Antibody Fv design against a Fic family protein from Persicobacter

Target sequence (residues cited without a prefix): MRKFTYLSKASLLEIQATSINRFGGLHGIKSPEHEGLIDSVLSHIQNDDYYPDLVSKSTFLYWSLIKNHCFQDGNKRVALASVISFWFGNGVDPDRISDFVRDQGANLTENIAGGKVEREELYQIIAKVLDEPSAMQ

Starting Fv (heavy chain H: and light chain L:, each numbered sequentially): VH: EVQLVQSGAEVKKPGESLKISCKGSGYTFTVYLIGWVRQMPGKGLEWMGIINPGYSRTRYSPSFQGQVTISADKSISTAYLQWSSLKASDTAMYYCARFDQSDPNYDFWGQGTLVTVSS VL: DIQMTQSPSSLSASVGDRVTITCRASQSVYNYLNWYQQKPGKAPKLLIYAASSLQSGVPSRFSGSGSGTDFTLTISSLQPEDFATYYCQQSFSDIQTFGQGTKVEVK

Predicted starting complex, target first:
């Protein structure tokens, strides 16, 4: 049985606050409805029947945070930083995380938000970062 | 273009076995899950279960647990629904559908396989 | 299992009518609620996912609202091609469930 360490709402808020303090903008979550969307993502990611591995969980997290746009500002930065935090908490090789940030980073986030990268392509990119070839075949 | 193509209609007698298929094309088969849905004549949709083809990981509705077998052969991008001994009450339309776990929903559906079980 | 109860079971409407269909979950499904349209002899078609997100290619007269346990599908101005059966479905649980369906018939 594989165990995963999950992000909390508190950690997402801390990531957002750090981003706003560094880059400017408005703190916090847009509305109670958007707070509910955060709660739903953080609950559903734990469903191993839908998200049995780190690749599928990471894809769901990243996609959902980009598309749901739950924060006043910094949504793209929060999405990227959150998935990176999730990987660190689950023992992903720091060199692979560093390579991903250098090679993909904000450009991937922009392309997902703009519709240039679809869900299947995102899954394949994440699988490559995490070196998880069995789900790609 | 994404397609799910199901095997053709079946006319069977009670007690016979059956395996119907659902072939996916136009997408990476192992990135998505495949669900099976029953629709009895004149009735609504019933969720039967789901498979992750990449891991051969299945989940069944309690109503169908032990009644059918869901499987997949990822090398030919095909999911299966199988009965070891059909009953007249198994007469129904059976759909396969692709489950997008990134936005949890069934975005593409097969055309359906009509199974008729009669004496 | 999470039970999904649709209301009404059927309704009669005319072209141009505003149609509202409701779906109630026996426990919270957050926003993991989808709506499907099915015409006789055809496979279901996804209309709305995540409670309120419109699937690509679906006309903007379709909309979804709600969260938690109470959800609504609205057709703002019914068209001839909208006479069909509509199903809600929850995908929060590892055991998914459909509502009983709502048949929208010509008046």
């Amino acid at each position: 049985m594989r165990k995963f360490t999950y992000l909390s709402k508190a950690s997402l808020l801390e990531i957002q606050a750090t981003s706003i303090n560094r880059f400017g903008g408005l703190h916090g979550i847009k509305s109670p409805e958007h707070e509910g969307l955060i709660d739903s993502v953080l609950s559903h990611i734990q469903n191993d029947d839908y998200y049995p591995d780190l690749v599928s969980k990471s894809t769901f997290l990243y996609w959902s945070l980009i598309k749901n746009h739950c924060f006043q500002d910094g949504n793209k930065r929060v999405a990227l930083a959150s998935v990176i935090s999730f990987w660190f908490g689950n023992g992903v090789d720091p060199d692979r995380i560093s390579d991903f940030v250098r090679d993909q980073g904000a450009n991937l986030t922009e392309n997902i938000a703009g519709g240039k990268v679809e869900r299947e392509e995102l899954y394949q990119i994440i699988a490559k970062v995490l070196d998880e070839p069995s789900a790609m075949q | 273009e994404v397609q799910l193509v199901q095997s053709g209609a079946e006319v069977k007698k009670p007690g016979e076995s059956l395996k119907i298929s659902c072939k996916g094309s136009g997408y990476t088969f192992t990135v998505y899950l495949i669900g099976w849905v029953r629709q009895m004549p004149g009735k609504g949709l019933e969720w039967m279960g789901i498979i992750n083809p990449g891991y051969s990981r299945t989940r069944y509705s309690p109503s169908f647990q032990g009644q059918v077998t869901i499987s997949a052969d990822k090398s030919i991008s095909t999911a299966y629904l199988q009965w070891s001994s059909l009953k007249a009450s198994d007469t129904a339309m059976y759909y396969c559908a692709r489950f997008d776990q990134s936005d949890p929903n069934y975005d593409f559906w097969g055309q359906g396989t009509l199974v008729t079980v009669s004496s | 299992d999470i039970q999904m109860t649709q209301s009404p079971s059927s309704l009669s409407a005319s072209v141009g009518d505003r149609v509202t269909i409701t779906c109630r979950a026996s426990q919270s499904v957050y926003n993991y609620l989808n709506w499907y349209q099915q015409k006789p002899g055809k496979a279901p078609k996804l209309l709305i996912y995540a409670a309120s997100s419109l699937q690509s290619g679906v006309p903007s007269r379709f909309s979804g609202s709600g969260s938690g346990t109470d959800f609504t599908l609205t057709i703002s101005s019914l068209q001839p091609e909208d006479f069909a059966t509509y199903y809600c479905q929850q995908s929060f649980s590892d055991i998914q469930t459909f509502g009983q369906g709502t048949k929208v018939e010509v008046k």

All structures here are computer models, and the effects on binding were predicted from them rather than measured.

1. H:Q101P + H:S102L ranked better than the starting design and became the baseline. In CDR-H3, H:Ser102 had touched Trp63 and Arg119, and leucine extended that contact to Thr59, Phe60 and Tyr123. These helical residues offer a largely aromatic surface, which should suit a hydrocarbon side chain more than a small polar one. H:Pro101 kept the backbone hydrogen bond to Tyr51 but gave up the glutamine's packing there. Better burial at H:102 is the likeliest explanation, although the proline may also have helped by stiffening the loop.

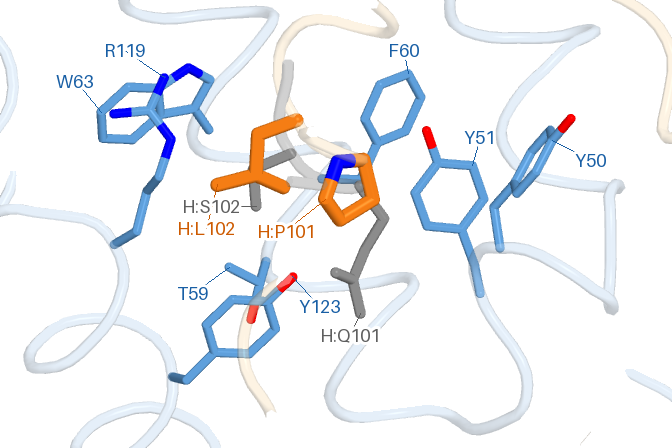
H:Q101P and H:S102L with Tyr51, Thr59, Phe60, Trp63, Arg119 and Tyr123, showing old side chains in gray, new ones in orange and target residues in blue. In every panel, a dashed line is a polar contact in that particular model; the description keeps to bonds found in a majority of the models.

2. With H:Y32R + L:S91H, the modelled interaction got weaker. H:Tyr32 in CDR-H1 had rested against Arg119, so the arginine replacing it brought two positive charges together. In CDR-L3, L:His91 made the same backbone hydrogen bond to His44 as the serine had, adding bulk without a new contact. Charge repulsion is a plausible cause, but either edit could have contributed.

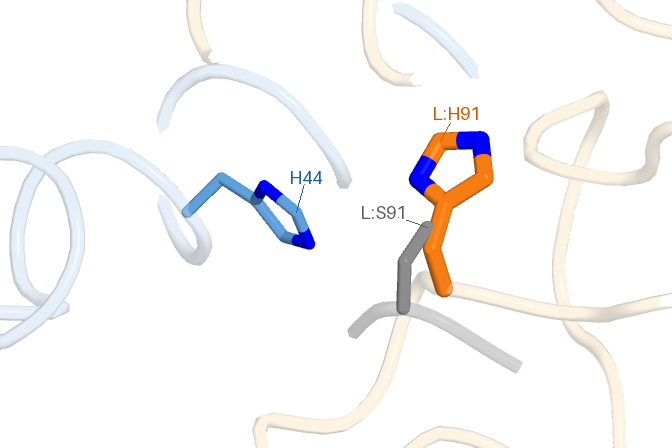
L:S91H beside His44.

3. H:Y32V + H:R59F scored far below the baseline. The short H:Val32 no longer held any lasting contact with the target. In CDR-H2, H:Phe59 still lay against Asp49, but the arginine's salt bridge was gone, leaving a carboxylate next to a nonpolar ring. The mutant had thus given up both a contact with Arg119 and a charge pair on the acidic loop, and the two losses probably added together.

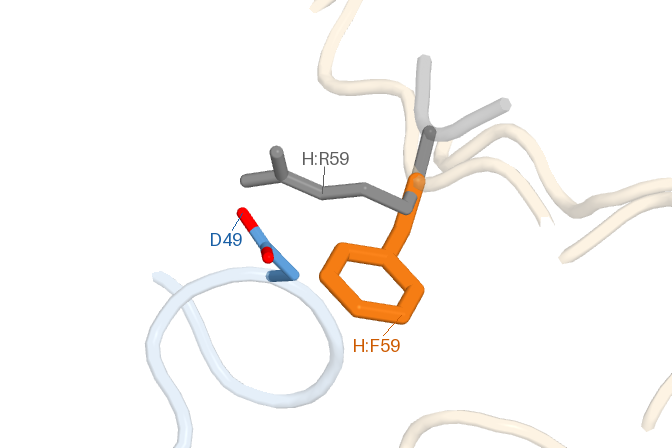
H:R59F beside Asp49.

4. H:P101Q + L:Y32F was a poorer predicted binder than the baseline. Restoring H:Gln101 recovered packing against Tyr51 and added a hydrogen bond to Tyr123. In CDR-L1, L:Phe32 stayed against Ser40 and His44 but, lacking a hydroxyl, lost the hydrogen bond to the Ser40 backbone. The glutamine's extra contacts apparently did not make up for the loss of that bond, of the proline's rigidity, or of both.

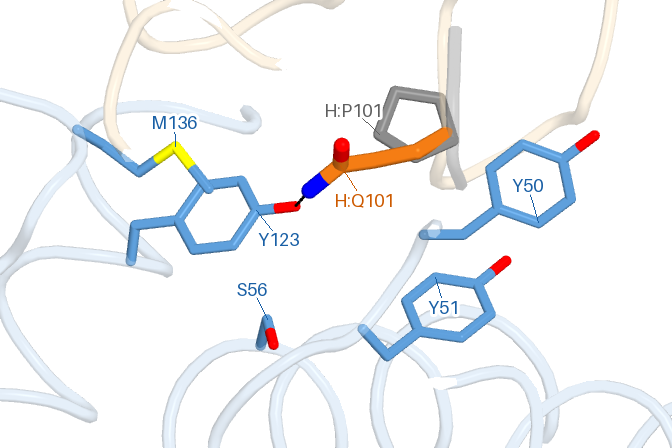
H:P101Q with Tyr50, Tyr51, Ser56, Tyr123 and Met136.

5. H:P101E + L:D94G was predicted to be tolerated, ranking about level with the baseline, which was kept. H:Glu101 retained the backbone bond to Tyr51 and added a salt bridge to Arg119 and a hydrogen bond to Tyr123. Glycine at L:94 removed a negative charge near Asp49, along with most of that position's contact. Both changes looked electrostatically favorable, but H:Arg57 lost its salt bridge to Asp49 and its bond to the Asp48 backbone, which may have cancelled the gains.

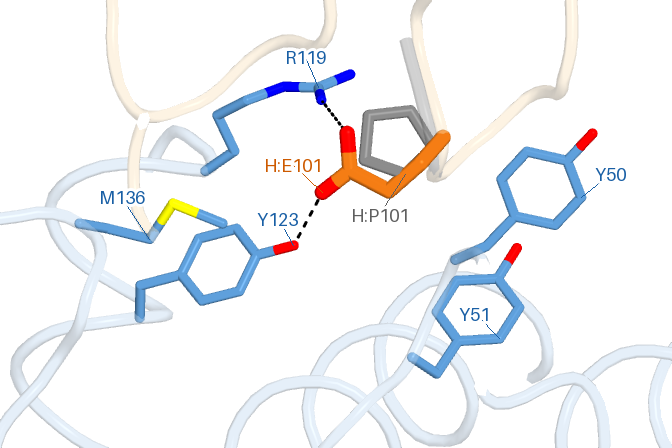
H:P101E with Tyr51, Arg119, Tyr123 and Met136.

6. The modelled interaction became much weaker with H:L102D + L:F92N. H:Asp102 formed a salt bridge with Arg119 but lost the leucine's reach to Thr59 and Tyr123, and neighboring H:Asp103 lost its own bridge to that arginine. One charge pair had simply replaced another, at the probable cost of desolvating a carboxylate among aromatic rings. L:Asn92 only grazed His44, whereas the phenylalanine had covered Ser43 and His44 and bonded to the latter through its backbone.

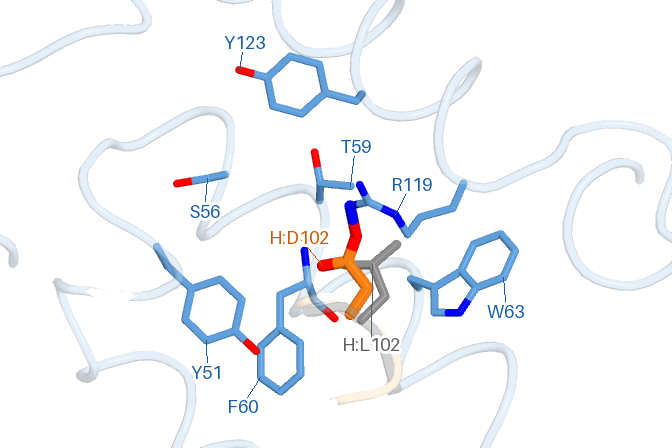
H:L102D with Thr59, Phe60, Trp63, Arg119 and Tyr123.

7. H:Y32W + H:Y55M ranked worse. H:Trp32 lay against Arg119 much as the tyrosine had, so the larger ring found no new partner. In CDR-H2, H:Met55 preserved the contacts with Pro52 and Ala135 but lost both packing and a hydrogen bond to Asp53. This site mixes nonpolar surface with a carboxylate, and methionine seems to have satisfied only the nonpolar part.

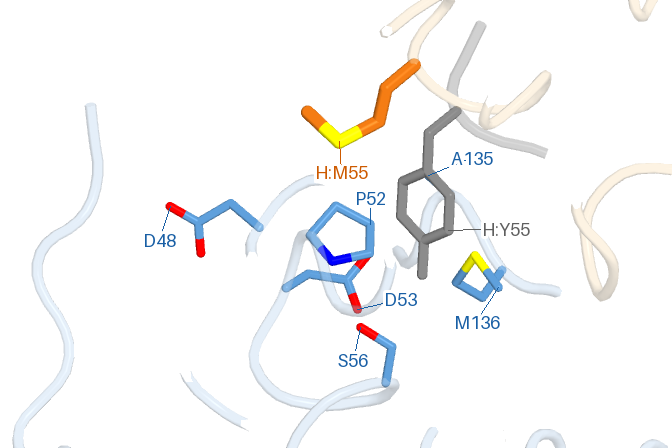
H:Y55M with Pro52, Asp53, Ala135 and Met136.

8. H:N52Q + L:F92N was a better predicted binder, and both edits were carried forward. H:Asn52 in CDR-H2 had bonded to the Asp49 backbone. Longer by one methylene, the glutamine bonded instead to the Ala135 backbone and lay against Ala135 and Met136, near the end of the target chain. L:Asn92 again made only slight contact, so the glutamine's reach is the more visible explanation, though it was not tested alone. The presence of L:F92N in this mutant also suggests that H:L102D was the main liability in mutant 6.

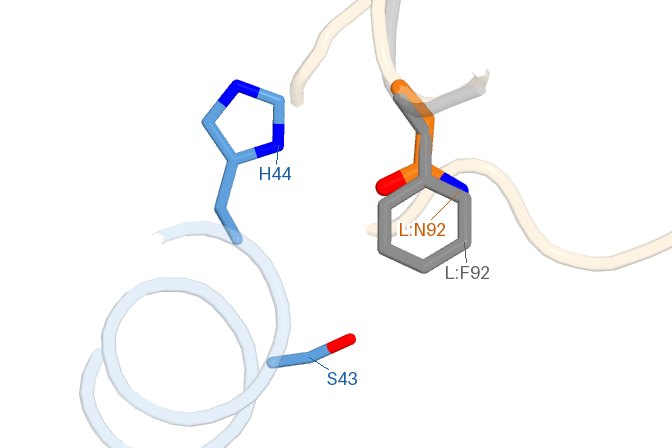
L:F92N beside Ser43 and His44.

9. L:Y32F + L:Q96N scored below the new baseline. As in mutant 4, L:Phe32 kept its ring against Ser40 and His44 while losing the hydrogen bond to the Ser40 backbone. In CDR-L3, L:Asn96 still bonded to Tyr50 despite being shorter than glutamine. The missing hydroxyl was the clearest change at the edited positions, but a less favorable geometry at L:96 could not be excluded.

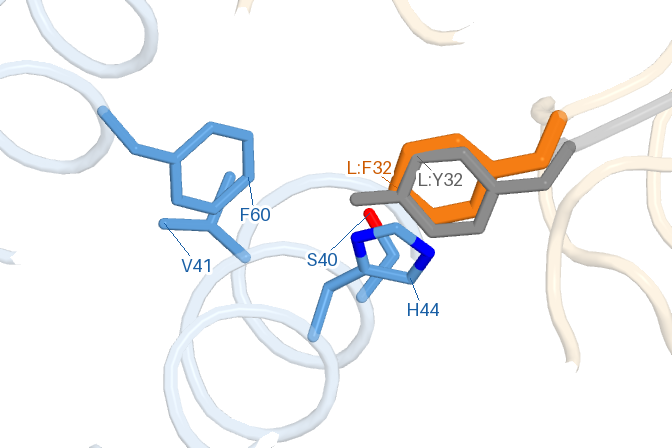
L:Y32F with Ser40, Val41, His44 and Phe60.

10. L:Y32S + L:Q96L left the ranking essentially unchanged, and the baseline stood. L:Ser32 only brushed Ser40, giving up the tyrosine's hydrogen bond and its contact with His44, while L:Leu96 lost the bond to Tyr50. CDR-H1 rearranged, gaining contacts with Ala135 and Met136 but losing others with Glu120 and Gln137. The contacts do not readily explain the neutral result, which cautions against treating either light-chain hydrogen bond as essential.

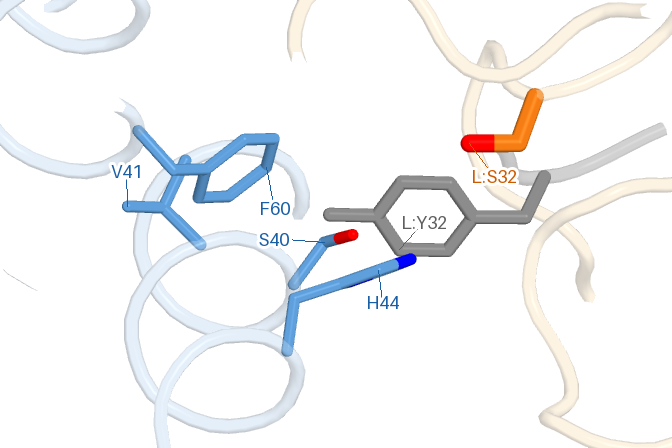
L:Y32S with Ser40, Val41, His44 and Phe60.

11. L:N31M + L:Y32R was predicted to be highly damaging. L:Met31 touched Leu37, as the asparagine had. L:Arg32 hydrogen-bonded to Ser40 and still met His44, but no longer lay along Ser40, and nearby L:Tyr30 lost contact with Asp39. The arginine had no salt-bridge partner, so partial burial of its charge may have been costly, although the methionine's share is unknown.

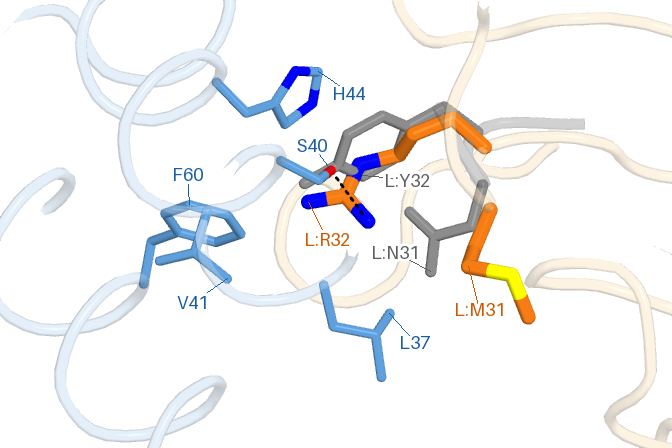
L:N31M and L:Y32R with Leu37, Ser40, His44 and Phe60.

12. H:V31L + L:I95P scored above the baseline and replaced it. In CDR-H1, H:Leu31 kept the valine's contacts with Glu120 and Tyr123 and also reached Met136, a good partner for an aliphatic side chain. Next to it, H:Thr30 traded its bond to the Gln137 backbone for a backbone bond and packing at Met136. Neither isoleucine nor proline at L:95 made sustained contact with the target, so any benefit there was presumably indirect, through the shape of CDR-L3.

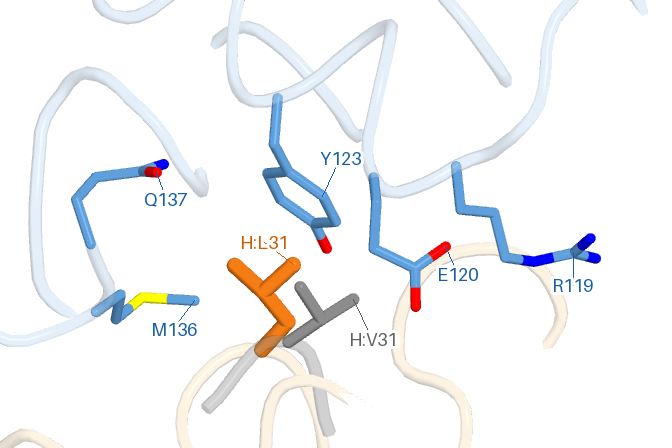
H:V31L with Arg119, Glu120, Tyr123, Met136 and Gln137.

13. H:I50K + H:Q52Y ranked far worse. H:Lys50 remained against Tyr50, putting a charge where isoleucine had offered a nonpolar surface. H:Gln52 had by now settled against Pro52, and the tyrosine replacing it touched both Pro52 and Tyr50. Meanwhile H:Thr30 lost its hold on Met136 and H:Arg57 its contact with Asp48. An unpaired charge and a bulky ring close together may have disturbed the fit around the target loop.

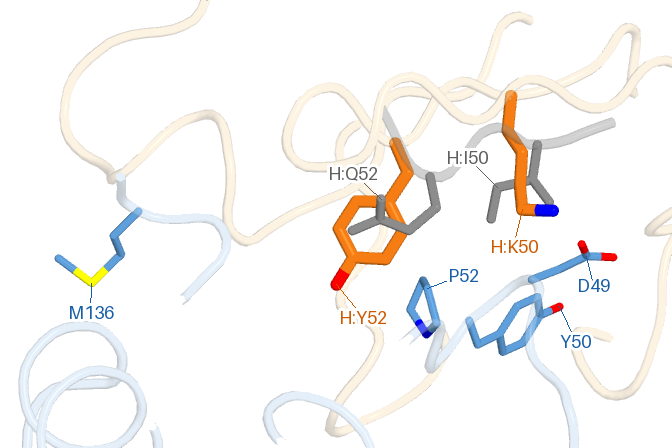
H:I50K and H:Q52Y with Asp49, Tyr50, Pro52 and Met136.

14. H:P101F + L:N31S made a poorer predicted binder. H:Phe101 preserved the proline's interactions with Tyr51 and reached Tyr123, but H:Leu102 lost its contact with that tyrosine and H:Thr30 came away from Met136. The ring appeared to compete with its neighbor for the same surface. The smaller L:Ser31 also kept only a marginal contact with Leu37.

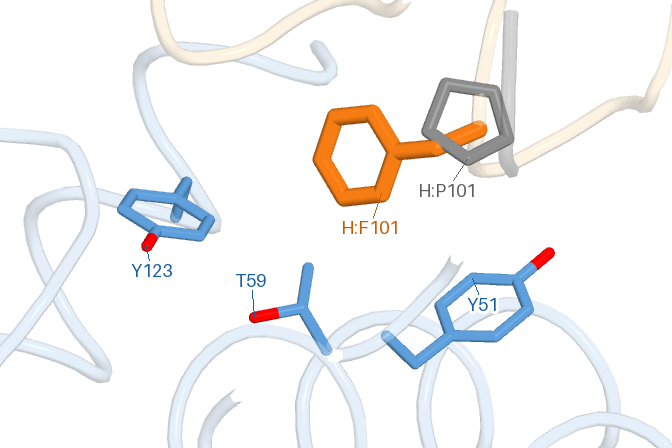
H:P101F with Tyr51, Thr59 and Tyr123.

15. H:L102I + L:Y32D weakened the modelled interaction considerably. H:Ile102 retained Phe60, Trp63 and Arg119 but missed Thr59 and Tyr123, suggesting that a side chain branched closer to the backbone fills this site less well. L:Asp32 hydrogen-bonded to Ser40 and His44, yet lost the tyrosine's packing along Ser40 and introduced a charge that would be costly to desolvate. The size of the drop cannot be assigned to either edit alone.

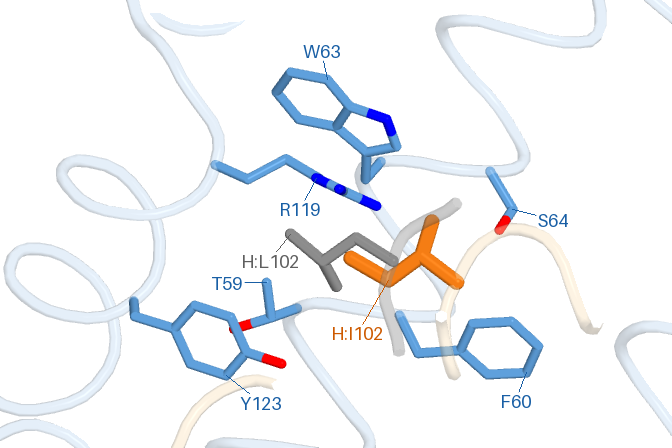
H:L102I with Thr59, Phe60, Trp63, Arg119 and Tyr123.

16. H:P101F + L:Y32F scored below the baseline. H:Phe101 lay against Tyr51, Ser56 and Tyr123, and once again H:Leu102 lost Tyr123 and H:Thr30 lost Met136. Seeing the same losses as in mutant 14, with a different second edit, supports the idea that this ring crowds its surroundings. L:Phe32 kept His44 and gained Leu37, but neither bonded to nor rested on Ser40.

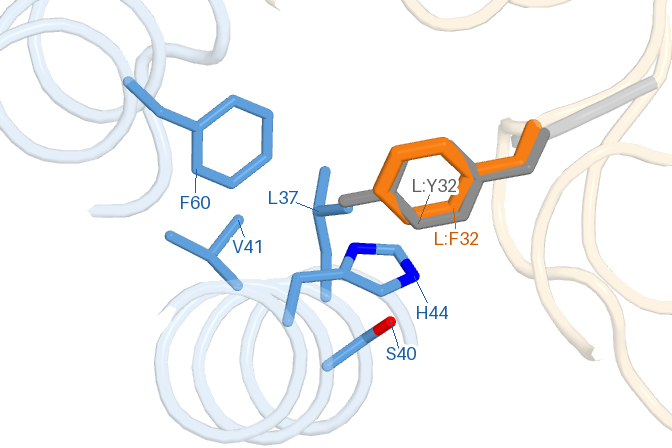
L:Y32F with Leu37, Ser40, Val41, His44 and Phe60.

17. H:Y55R + H:L102G was a much poorer predicted binder. H:Arg55 formed a salt bridge with Asp53 and still touched Pro52, but gave up the tyrosine's contacts with Ala135 and Met136, including a bond to the Ala135 backbone. H:Gly102, having no side chain, left the surface around Phe60 and Trp63 almost uncovered. The new charge pair was probably small compensation for packing lost at two sites.

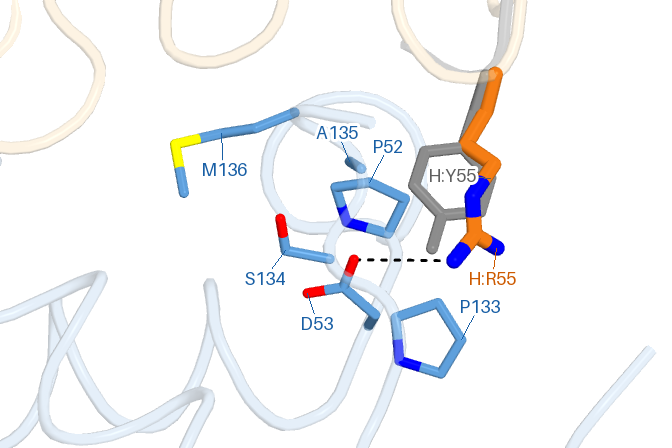
H:Y55R with Pro52, Asp53, Ala135 and Met136.

The best design overall was mutant 12, which carried H:V31L + H:N52Q + H:Q101P + H:S102L + L:F92N + L:I95P. It ranked far better than the start, and its interface was predicted with confidence.

Final sequence: VH: EVQLVQSGAEVKKPGESLKISCKGSGYTFTLYLIGWVRQMPGKGLEWMGIIQPGYSRTRYSPSFQGQVTISADKSISTAYLQWSSLKASDTAMYYCARFDPLDPNYDFWGQGTLVTVSS VL: DIQMTQSPSSLSASVGDRVTITCRASQSVYNYLNWYQQKPGKAPKLLIYAASSLQSGVPSRFSGSGSGTDFTLTISSLQPEDFATYYCQQSNSDPQTFGQGTKVEVK

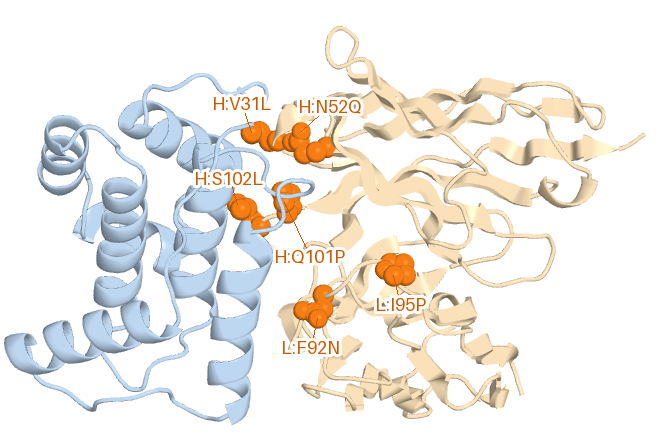
The final complex, with the target in pale blue, the binder in pale orange and side chains that differ from the start as orange spheres.

For this target, the predictions favor a nonpolar center with charged partners around it. Leucine at H:102 covered Thr59, Phe60, Trp63, Arg119 and Tyr123, and mutants carrying aspartate, isoleucine or glycine there all ranked far worse, though each had a second edit. Beside it, H:101 kept a backbone bond to Tyr51 with every side chain tried. Proline was favored and glutamate tolerated, while phenylalanine appeared to crowd the site. Leucine at H:31 suited the stretch from Tyr123 to Met136.

The models also favor keeping H:Asp100 and H:Asp103 opposite Arg119, and H:Arg57 and H:Arg59 opposite Asp49. Tyrosine at H:55 served both Asp53 and the nonpolar surface of Pro52, Ala135 and Met136. Nearby, the preferred residues were isoleucine at H:50, against Tyr50, and glutamine at H:52, while no replacement for H:Tyr32 appeared in an improved mutant. On the light chain, tyrosine at L:32 suited Ser40 and His44. Serine was tolerated there alongside L:Q96L, whereas mutants with phenylalanine or either charge ranked worse.

The predictions argue against unpaired charges at H:50 and L:32, a positive charge facing Arg119, and trading broad packing for a salt bridge. Since the edits always came in pairs, these preferences are inferences, firmest where the same pattern recurred with different partners.